The starting design is a 118-residue nanobody, and its target is the CobW C-terminal domain of the uncharacterized Mycobacterium tuberculosis protein MT0115. Nothing here is measured: every structure and outcome is a prediction.

Target sequence: VAIVEFSARRPFHPQRLHAAVDLLLDGVVRTRGRLWLANRPDQVMWLESAGGGLRVASAGKWLAAMAASEVAYVDLERRLFADLMWVYPFGDRHTAMTVLVCGADPTDIVNALNAAL

Starting design: QVQLQESGGGLVQPGGSLRLSCAASGFTVSSYYMSWVRQAPGEGREWVSSISAGDGSTYYADSVKGRFTIARDNVKNTLYLLMDSLKSDDTAVYYCARLDTLEETISWGQGTQVTVSS

Predicted starting complex, target first:
Amino acid sequence: VAIVEFSARRPFHPQRLHAAVDLLLDGVVRTRGRLWLANRPDQVMWLESAGGGLRVASAGKWLAAMAASEVAYVDLERRLFADLMWVYPFGDRHTAMTVLVCGADPTDIVNALNAAL
Amino acid sequence: QVQLQESGGGLVQPGGSLRLSCAASGFTVSSYYMSWVRQAPGEGREWVSSISAGDGSTYYADSVKGRFTIARDNVKNTLYLLMDSLKSDDTAVYYCARLDTLEETISWGQGTQVTVSS
């Protein structure tokens, strides 16, 4: 059993990510994380393993995608978090994933995710 | 358990230098986005510098660019802030912070006082 922690400050290409998902279903016990998708640059997408498959759903907006009036209602700790990791020009946009691997080669998982960027 | 302990602060004259250390336990410093944040008396917390997980890209607030350097030592599992050409405006409590990008949480140290005074 191995844990792969994958992070990126570039967006996933949605078509290539779909191809990588098939690899994430084989030899992988659990996947969970926050995704930045190129075709949905304003939305935080949450990926999670469930019942032999993967689910992707919106979990709100990146702060970089919010109007100033929207940011005013965001929790102070979340605003501070985004500010501390802010990188021009995409702001707080990022991917952070954890993949629990049992049977698959961790290097193959990392390569598939990198190929989808 | 995650722990961050800052040290290296003190009283220094303008133009002087200090090196702050943040000893980390319970996690590997190079695996996390790490930041220095300061708070002057009566003011809010101000971001100073960050170093990203993995490739180690560094970022600096405009107010400290060219004077401060963030670094990490993976053997000692320690984050550093090298401060040169200190000004009275740099007087503050300096905090080390670990950002967990998956959970979107911040772990803070207790802070170390830096005082720049003639």
């Amino acid at each position: 059993v191995a844990i792969v922690e994958f992070s990126a400050r570039r967006p996933f290409h949605p078509q290539r990510l779909h191809a990588a998902v098939d690899l994430l279903l084989d030899g992988v016990v659990r996947t969970r994380g926050r995704l930045w998708l190129a075709n949905r640059p304003d939305q935080v997408m949450w990926l999670e393993s469930a019942g032999g498959g993967l689910r992707v759903a919106s979990a709100g907006k990146w702060l970089a995608a919010m109007a100033a009036s929207e940011v005013a209602y965001v929790d102070l700790e979340r605003r501070l978090f985004a500010d501390l990791m802010w990188v021009y020009p995409f702001g707080d946009r990022h991917t952070a994933m954890t993949v629990l691997v049992c049977g698959a080669d961790p290097t193959d998982i990392v390569n598939a995710l990198n190929a989808a960027l | 358990q995650v722990q961050l302990q800052e040290s290296g602060g003190g009283l220094v004259q303008p133009g002087g230098s200090l090196r702050l250390s943040c000893a980390a336990s319970g996690f590997t410093v190079s695996s996390y986005y790490m930041s220095w944040v300061r708070q002057a008396p009566g003011e809010g917390r101000e971001w100073v510098s960050s170093i990203s997980a993995g490739d180690g890209s560094t970022y600096y607030a405009d107010s400290v660019k060219g004077r401060f350097t963030i670094a990490r030592d993976n053997v000692k599992n320690t984050l550093y802030l090298l401060m040169d050409s200190l000004k009275s405006d740099d007087t503050a409590v300096y905090y080390c912070a670990r950002l967990d990008t998956l959970e979107e949480t911040i772990s803070w140290g207790q802070g170390t006082q830096v005082t720049v005074s003639s």

The binder's CDR3 loop supplies most of the interface. Its L99, T101 and I106 cover a hydrophobic helical patch formed by target L80, F81, L84 and M85. On the target's strands, R34 takes backbone hydrogen bonds from binder T101 and L102, while R32 forms a salt bridge with binder E103. Binder W47 and W108 also rest against target L84.

What happens if we shorten a binder side chain by one carbon, with E104D? The design ranks lower. Glutamate lies against target R34 and F81, whereas the aspartate version cannot be placed reliably. Since the charge is unchanged, lost reach is a plausible cause. The starting design remains the parent sequence, on which the next step builds.

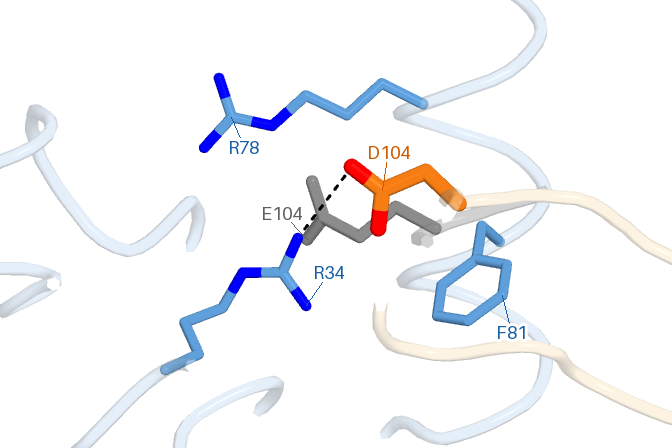
E104D beside target R34, R78 and F81, with the old side chain gray, the new one orange and target residues blue. Throughout, dashed lines are the polar contacts of just the one model drawn; the text counts only contacts that most of the models share.

How do S50Y, L102Y and E104I fare together? Predicted binding is far weaker, and the swaps are dropped. Originally, binder S50 hydrogen-bonds to the backbone of target L84, L102 meets target G33 and W46, and E104 meets target R34 and F81. Two new rings may crowd the interface, but the resulting pose is uncertain and no swap can be singled out.

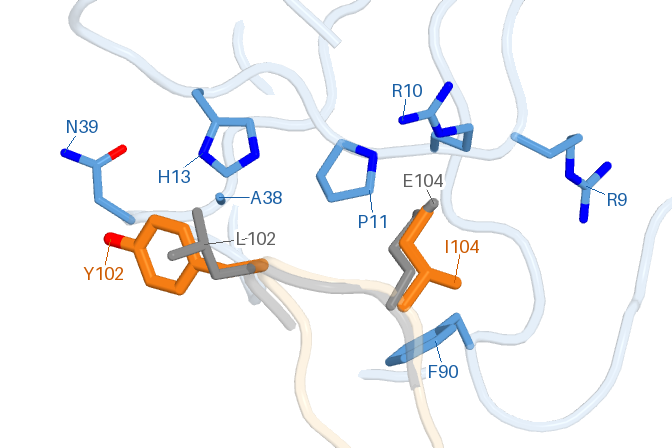
L102Y and E104I near target R9, H13 and F90, with the old binder laid onto the new pose.

What about G54R, T101S and E104Y? The ranking hardly moves. Binder position 54 has no lasting contact either way. Serine at 101 keeps the backbone bond to target R34 but trades F81 and M85 for L84, while tyrosine at 104 inherits glutamate's partners. The whole binder shifts, reaching target L76 and leaving V87, so gains and losses may cancel. The parent sequence stays.

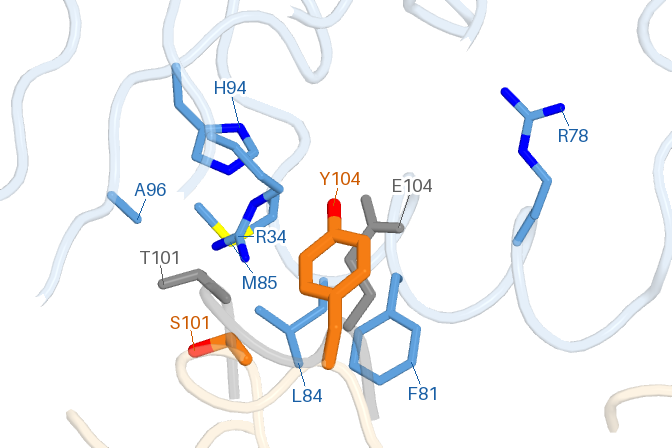
T101S and E104Y among target R34, F81, L84 and M85.

Suppose we bring in a charge with I106R: what follows? This step ranks worse and is set aside. Isoleucine nestles among target L80, F81 and L84, and with arginine no dependable pose emerges. Probably this oily patch offers a charged group nothing to repay the loss of its surrounding water.

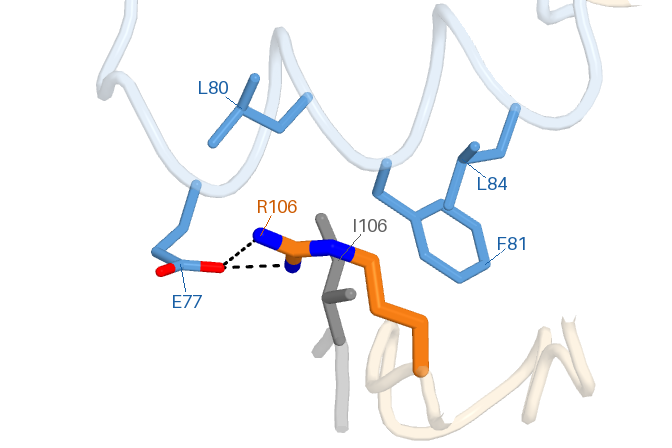
I106R with target E77, L80, F81 and L84.

Does replacing a hydroxyl with hydrocarbon, in T101I, matter? Predicted binding is about the same, so the swap is not kept. Isoleucine preserves the backbone bond to target R34 and the contacts with F81 and M85, and adds H94. Next door, however, binder L102 leaves target G33 and W46 for A96, which suggests that packing is rearranged without net gain.

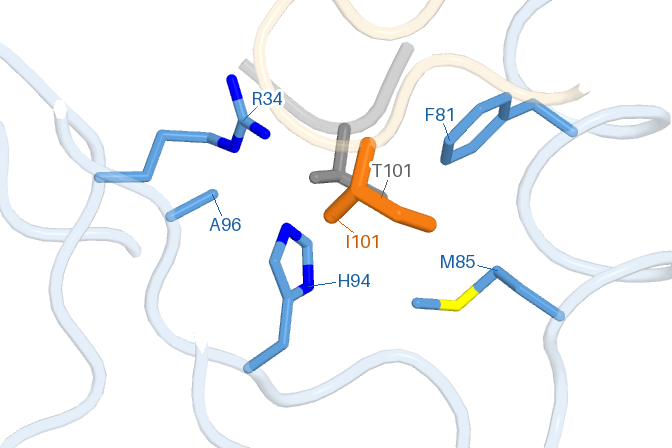
T101I with target R34, F81, M85 and H94.

Where do A53P, L102I and T105S take us? The design ranks far higher and becomes the parent sequence. Proline just grazes target S7, where alanine had no steady partner. Isoleucine at 102 holds on to target R34 and W46 and exchanges G33 for A96. Serine at 105 only brushes target F81, much as threonine did. Meanwhile binder E104 gains a salt bridge to target R78. That bridge, or a CDR2 loop stiffened by proline, may help, but the credit belongs to the set.

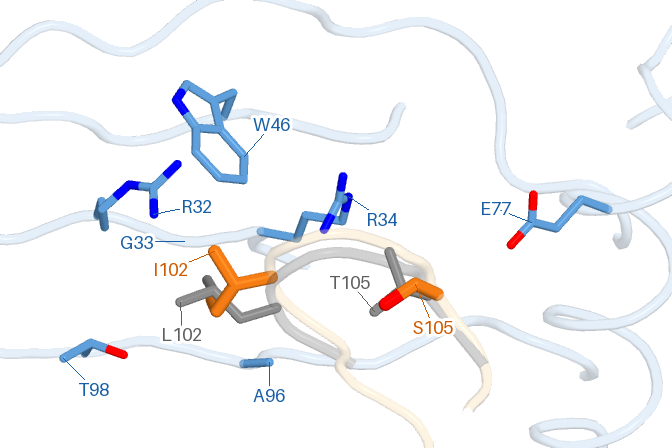
L102I and T105S with target R34, W46, E77 and A96.

From there, what do S31K, I102D and S105M do? They rank far lower, and none is retained. Lysine at 31 still touches target E5 but lacks serine's hydrogen bond. Aspartate at 102 leaves target A96 and forms a salt bridge with R32, while binder E103 loses its own bridge to that arginine. Methionine at 105 stays marginal. The binder seems to give up hydrophobic packing merely to move a salt bridge.

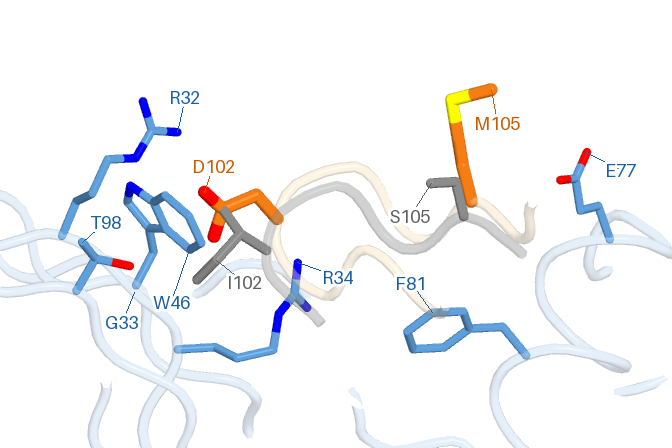
I102D and S105M with target R32, W46, E77 and F81.

And if we combine T101S, I102L and E104Y? Predicted binding is stronger, and all three carry forward. Serine at 101 leaves target F81 and M85 to hydrogen-bond with H94, keeping its backbone bond to R34. The restored leucine lies against target R32 and A96. Tyrosine at 104 replaces the salt bridge to target R78 with packing and a hydrogen bond, and still meets R34 and F81. Its ring suits flat arginine and phenylalanine groups. Two of these swaps appeared in an earlier neutral step, so context apparently matters.

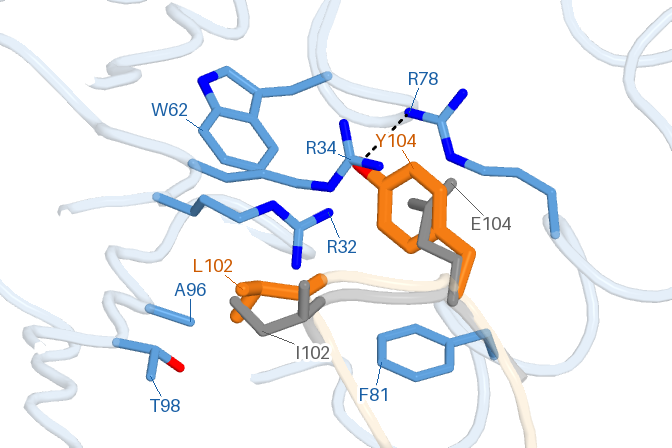
I102L and E104Y with target R32, R34, R78, F81 and A96.

Turning to CDR1, what comes of Y33M? It ranks better, giving a new parent sequence. The tyrosine by now only skims target R9, whereas methionine settles against target M85. A flexible hydrophobic chain probably fits this edge of the helical patch more easily. The gain comes even though binder S50 loses its hydrogen bond to the backbone of target L84.

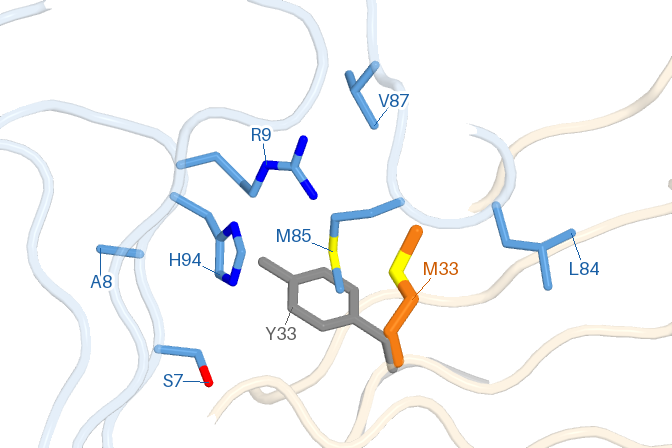
Y33M with target R9, L84 and M85.

How does the interface respond to L99F, D100F and Y104W? The design ranks far worse, and the parent sequence stands. Phenylalanine at 99 meets target F81, L84 and M85 as leucine did, and position 100 remains peripheral. Tryptophan at 104 adds target H94 but forfeits the hydrogen bond to R78, and binder E103 loses its bridge to target R32. Extra aromatic bulk appears a poor exchange for those polar links.

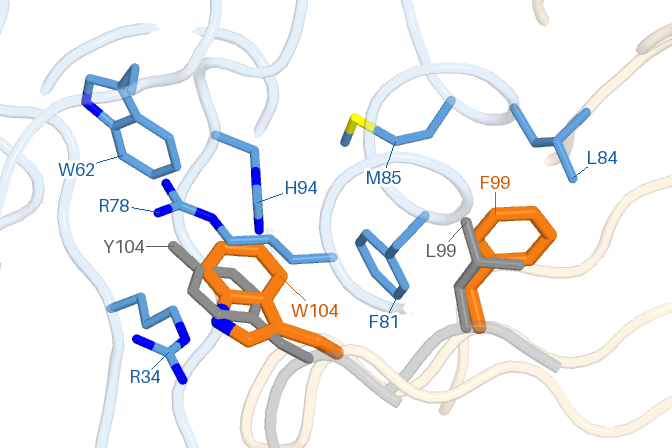
Y104W and L99F with target R34, R78, F81, L84 and H94.

What would you expect from M33R, S52T and L99A? Predicted binding is much weaker, so these are discarded. Arginine at 33 keeps target M85 and hydrogen-bonds to the backbone of L84 and W86, but brings its positive charge close to target R9. Alanine at 99 retains target F81 while losing L84 and M85, and position 52 has no steady contact before or after. Repulsion and thinner packing could both contribute.

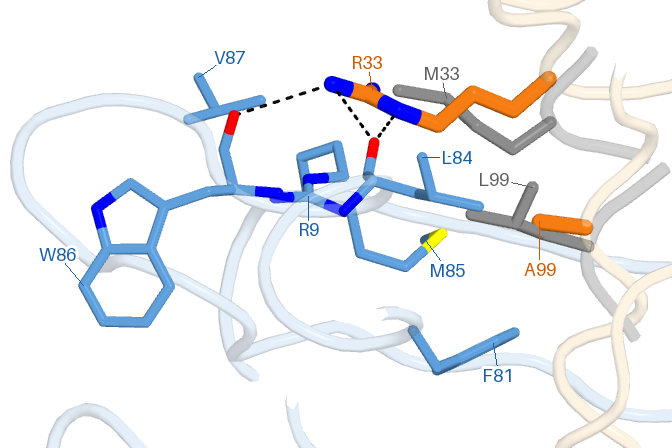
M33R and L99A with target R9, F81, L84, M85 and W86.

What does isoleucine do at 101 now, as S101I? It ranks far lower, and serine stays. The backbone bond to target R34 survives and M85 comes into contact, but the hydrogen bond to H94 disappears. Binder S31, Y32 and P53 also lose their hold on target E5 and S7. Isoleucine was a neutral replacement for threonine, which lacked that H94 bond, so the cost probably depends on the arrangement serine now supports.

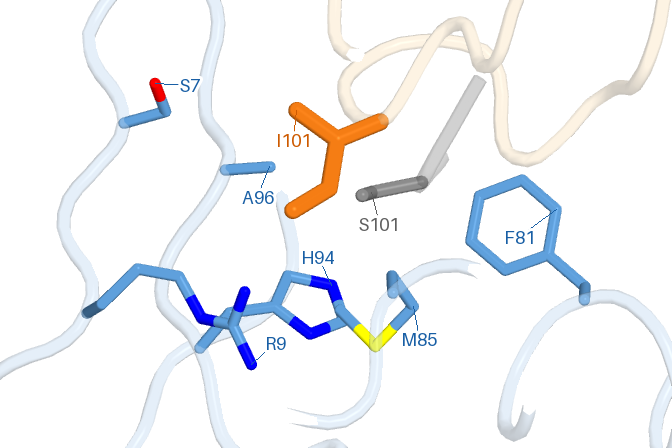
S101I with target S7, M85 and H94.

How about S105V, at a position that only brushes target F81? The design ranks far worse and is not adopted. No trustworthy pose emerges, and serine's faint contact does not explain the drop. A small polar residue may suit the loop's shape here, though that is conjecture.

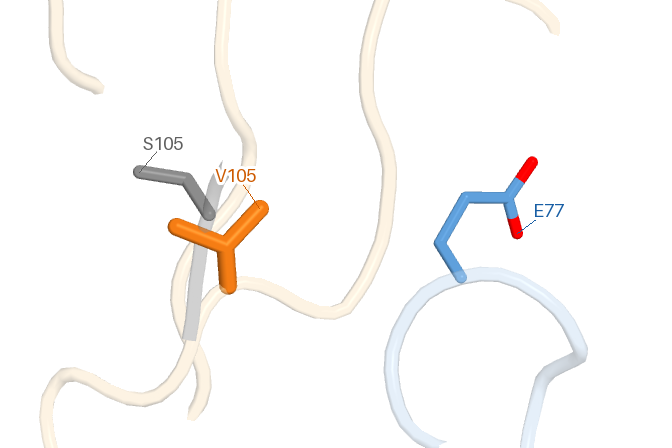
S105V beside target E77.

What is the effect of L102W? Predicted binding becomes far weaker, so leucine remains. It fits among target R32, G33, W46 and A96 while its backbone bonds to R34, and the tryptophan version has no reliable placement. Leucine and isoleucine both appear in improved designs, unlike tyrosine, aspartate and tryptophan, which suggests a site for a medium-sized aliphatic chain.

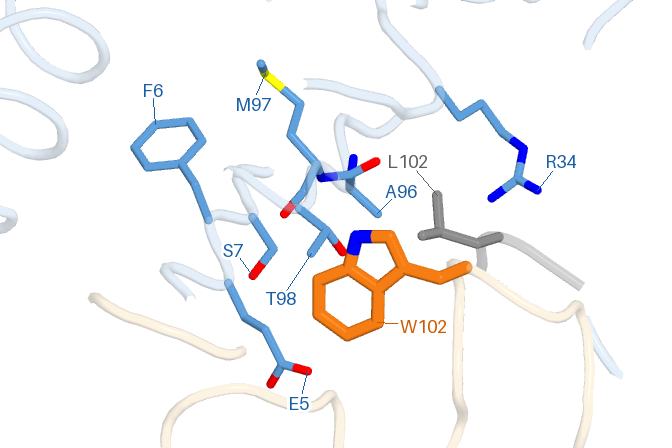
L102W with target E5, R34, A96 and T98.

What if S30G accompanies two reversions, M33Y and Y104E? This step ranks lower, leaving the parent sequence unchanged. Binder position 30 has no steady partner either way, and tyrosine at 33 meets target M85 as methionine did. Glutamate at 104 forms salt bridges with target R34 and R78 but loses F81, and the binder's packing against target E5 and S7 goes too. The new charge pairs seem not to repay these losses, although no swap is isolated.

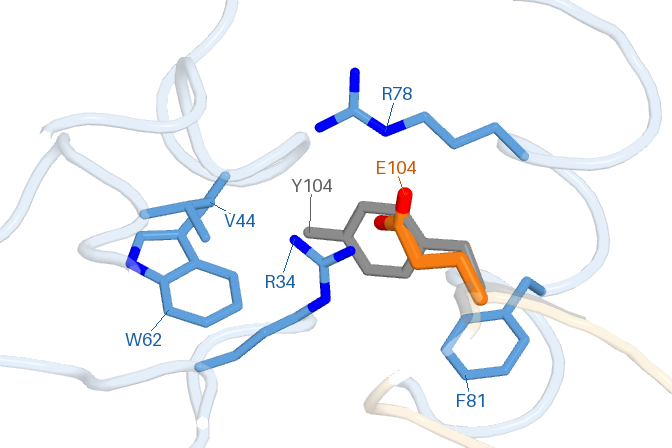
Y104E with target R34, R78 and F81.

The best design overall carries Y33M, A53P, T101S, E104Y and T105S. It ranks far higher than the start, and its interface is predicted with confidence.

Final design: QVQLQESGGGLVQPGGSLRLSCAASGFTVSSYMMSWVRQAPGEGREWVSSISPGDGSTYYADSVKGRFTIARDNVKNTLYLLMDSLKSDDTAVYYCARLDSLEYSISWGQGTQVTVSS

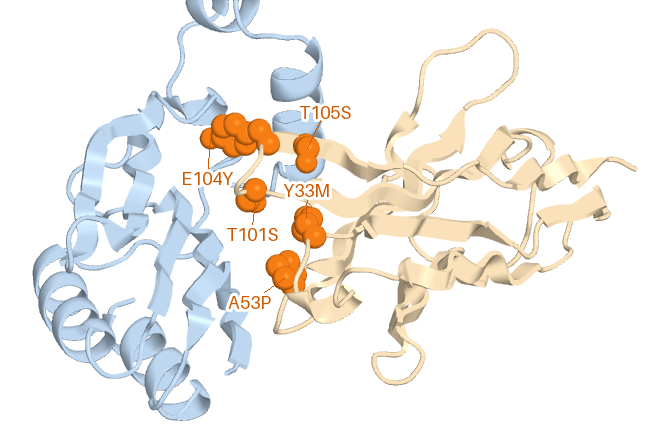
The whole final complex, with the target pale blue, the binder pale orange and side chains that differ from the start as orange spheres.

So what does this target want from a binder? The predictions favor hydrophobic side chains at binder M33, L99 and I106 over the target's helical patch, supported by binder W47 and Y59. Along the target's strands, they favor backbone bonds from binder 101 and 102 to target R34, with serine at 101 reaching target H94, leucine or isoleucine at 102, and E103 paired with target R32. Tyrosine at binder 104 combines packing with a hydrogen bond to target R78, while binder S31, Y32 and P53 extend the interface to target E5 and S7.

The predictions disfavor arginine at binder 106, tryptophan at 102, aspartate at 104 and, once serine is established, isoleucine at 101. Combined swaps also caution, less firmly, against charge at 33 or 102 and against resizing L99. They favor keeping serine at 105 as well, however little of the target it touches.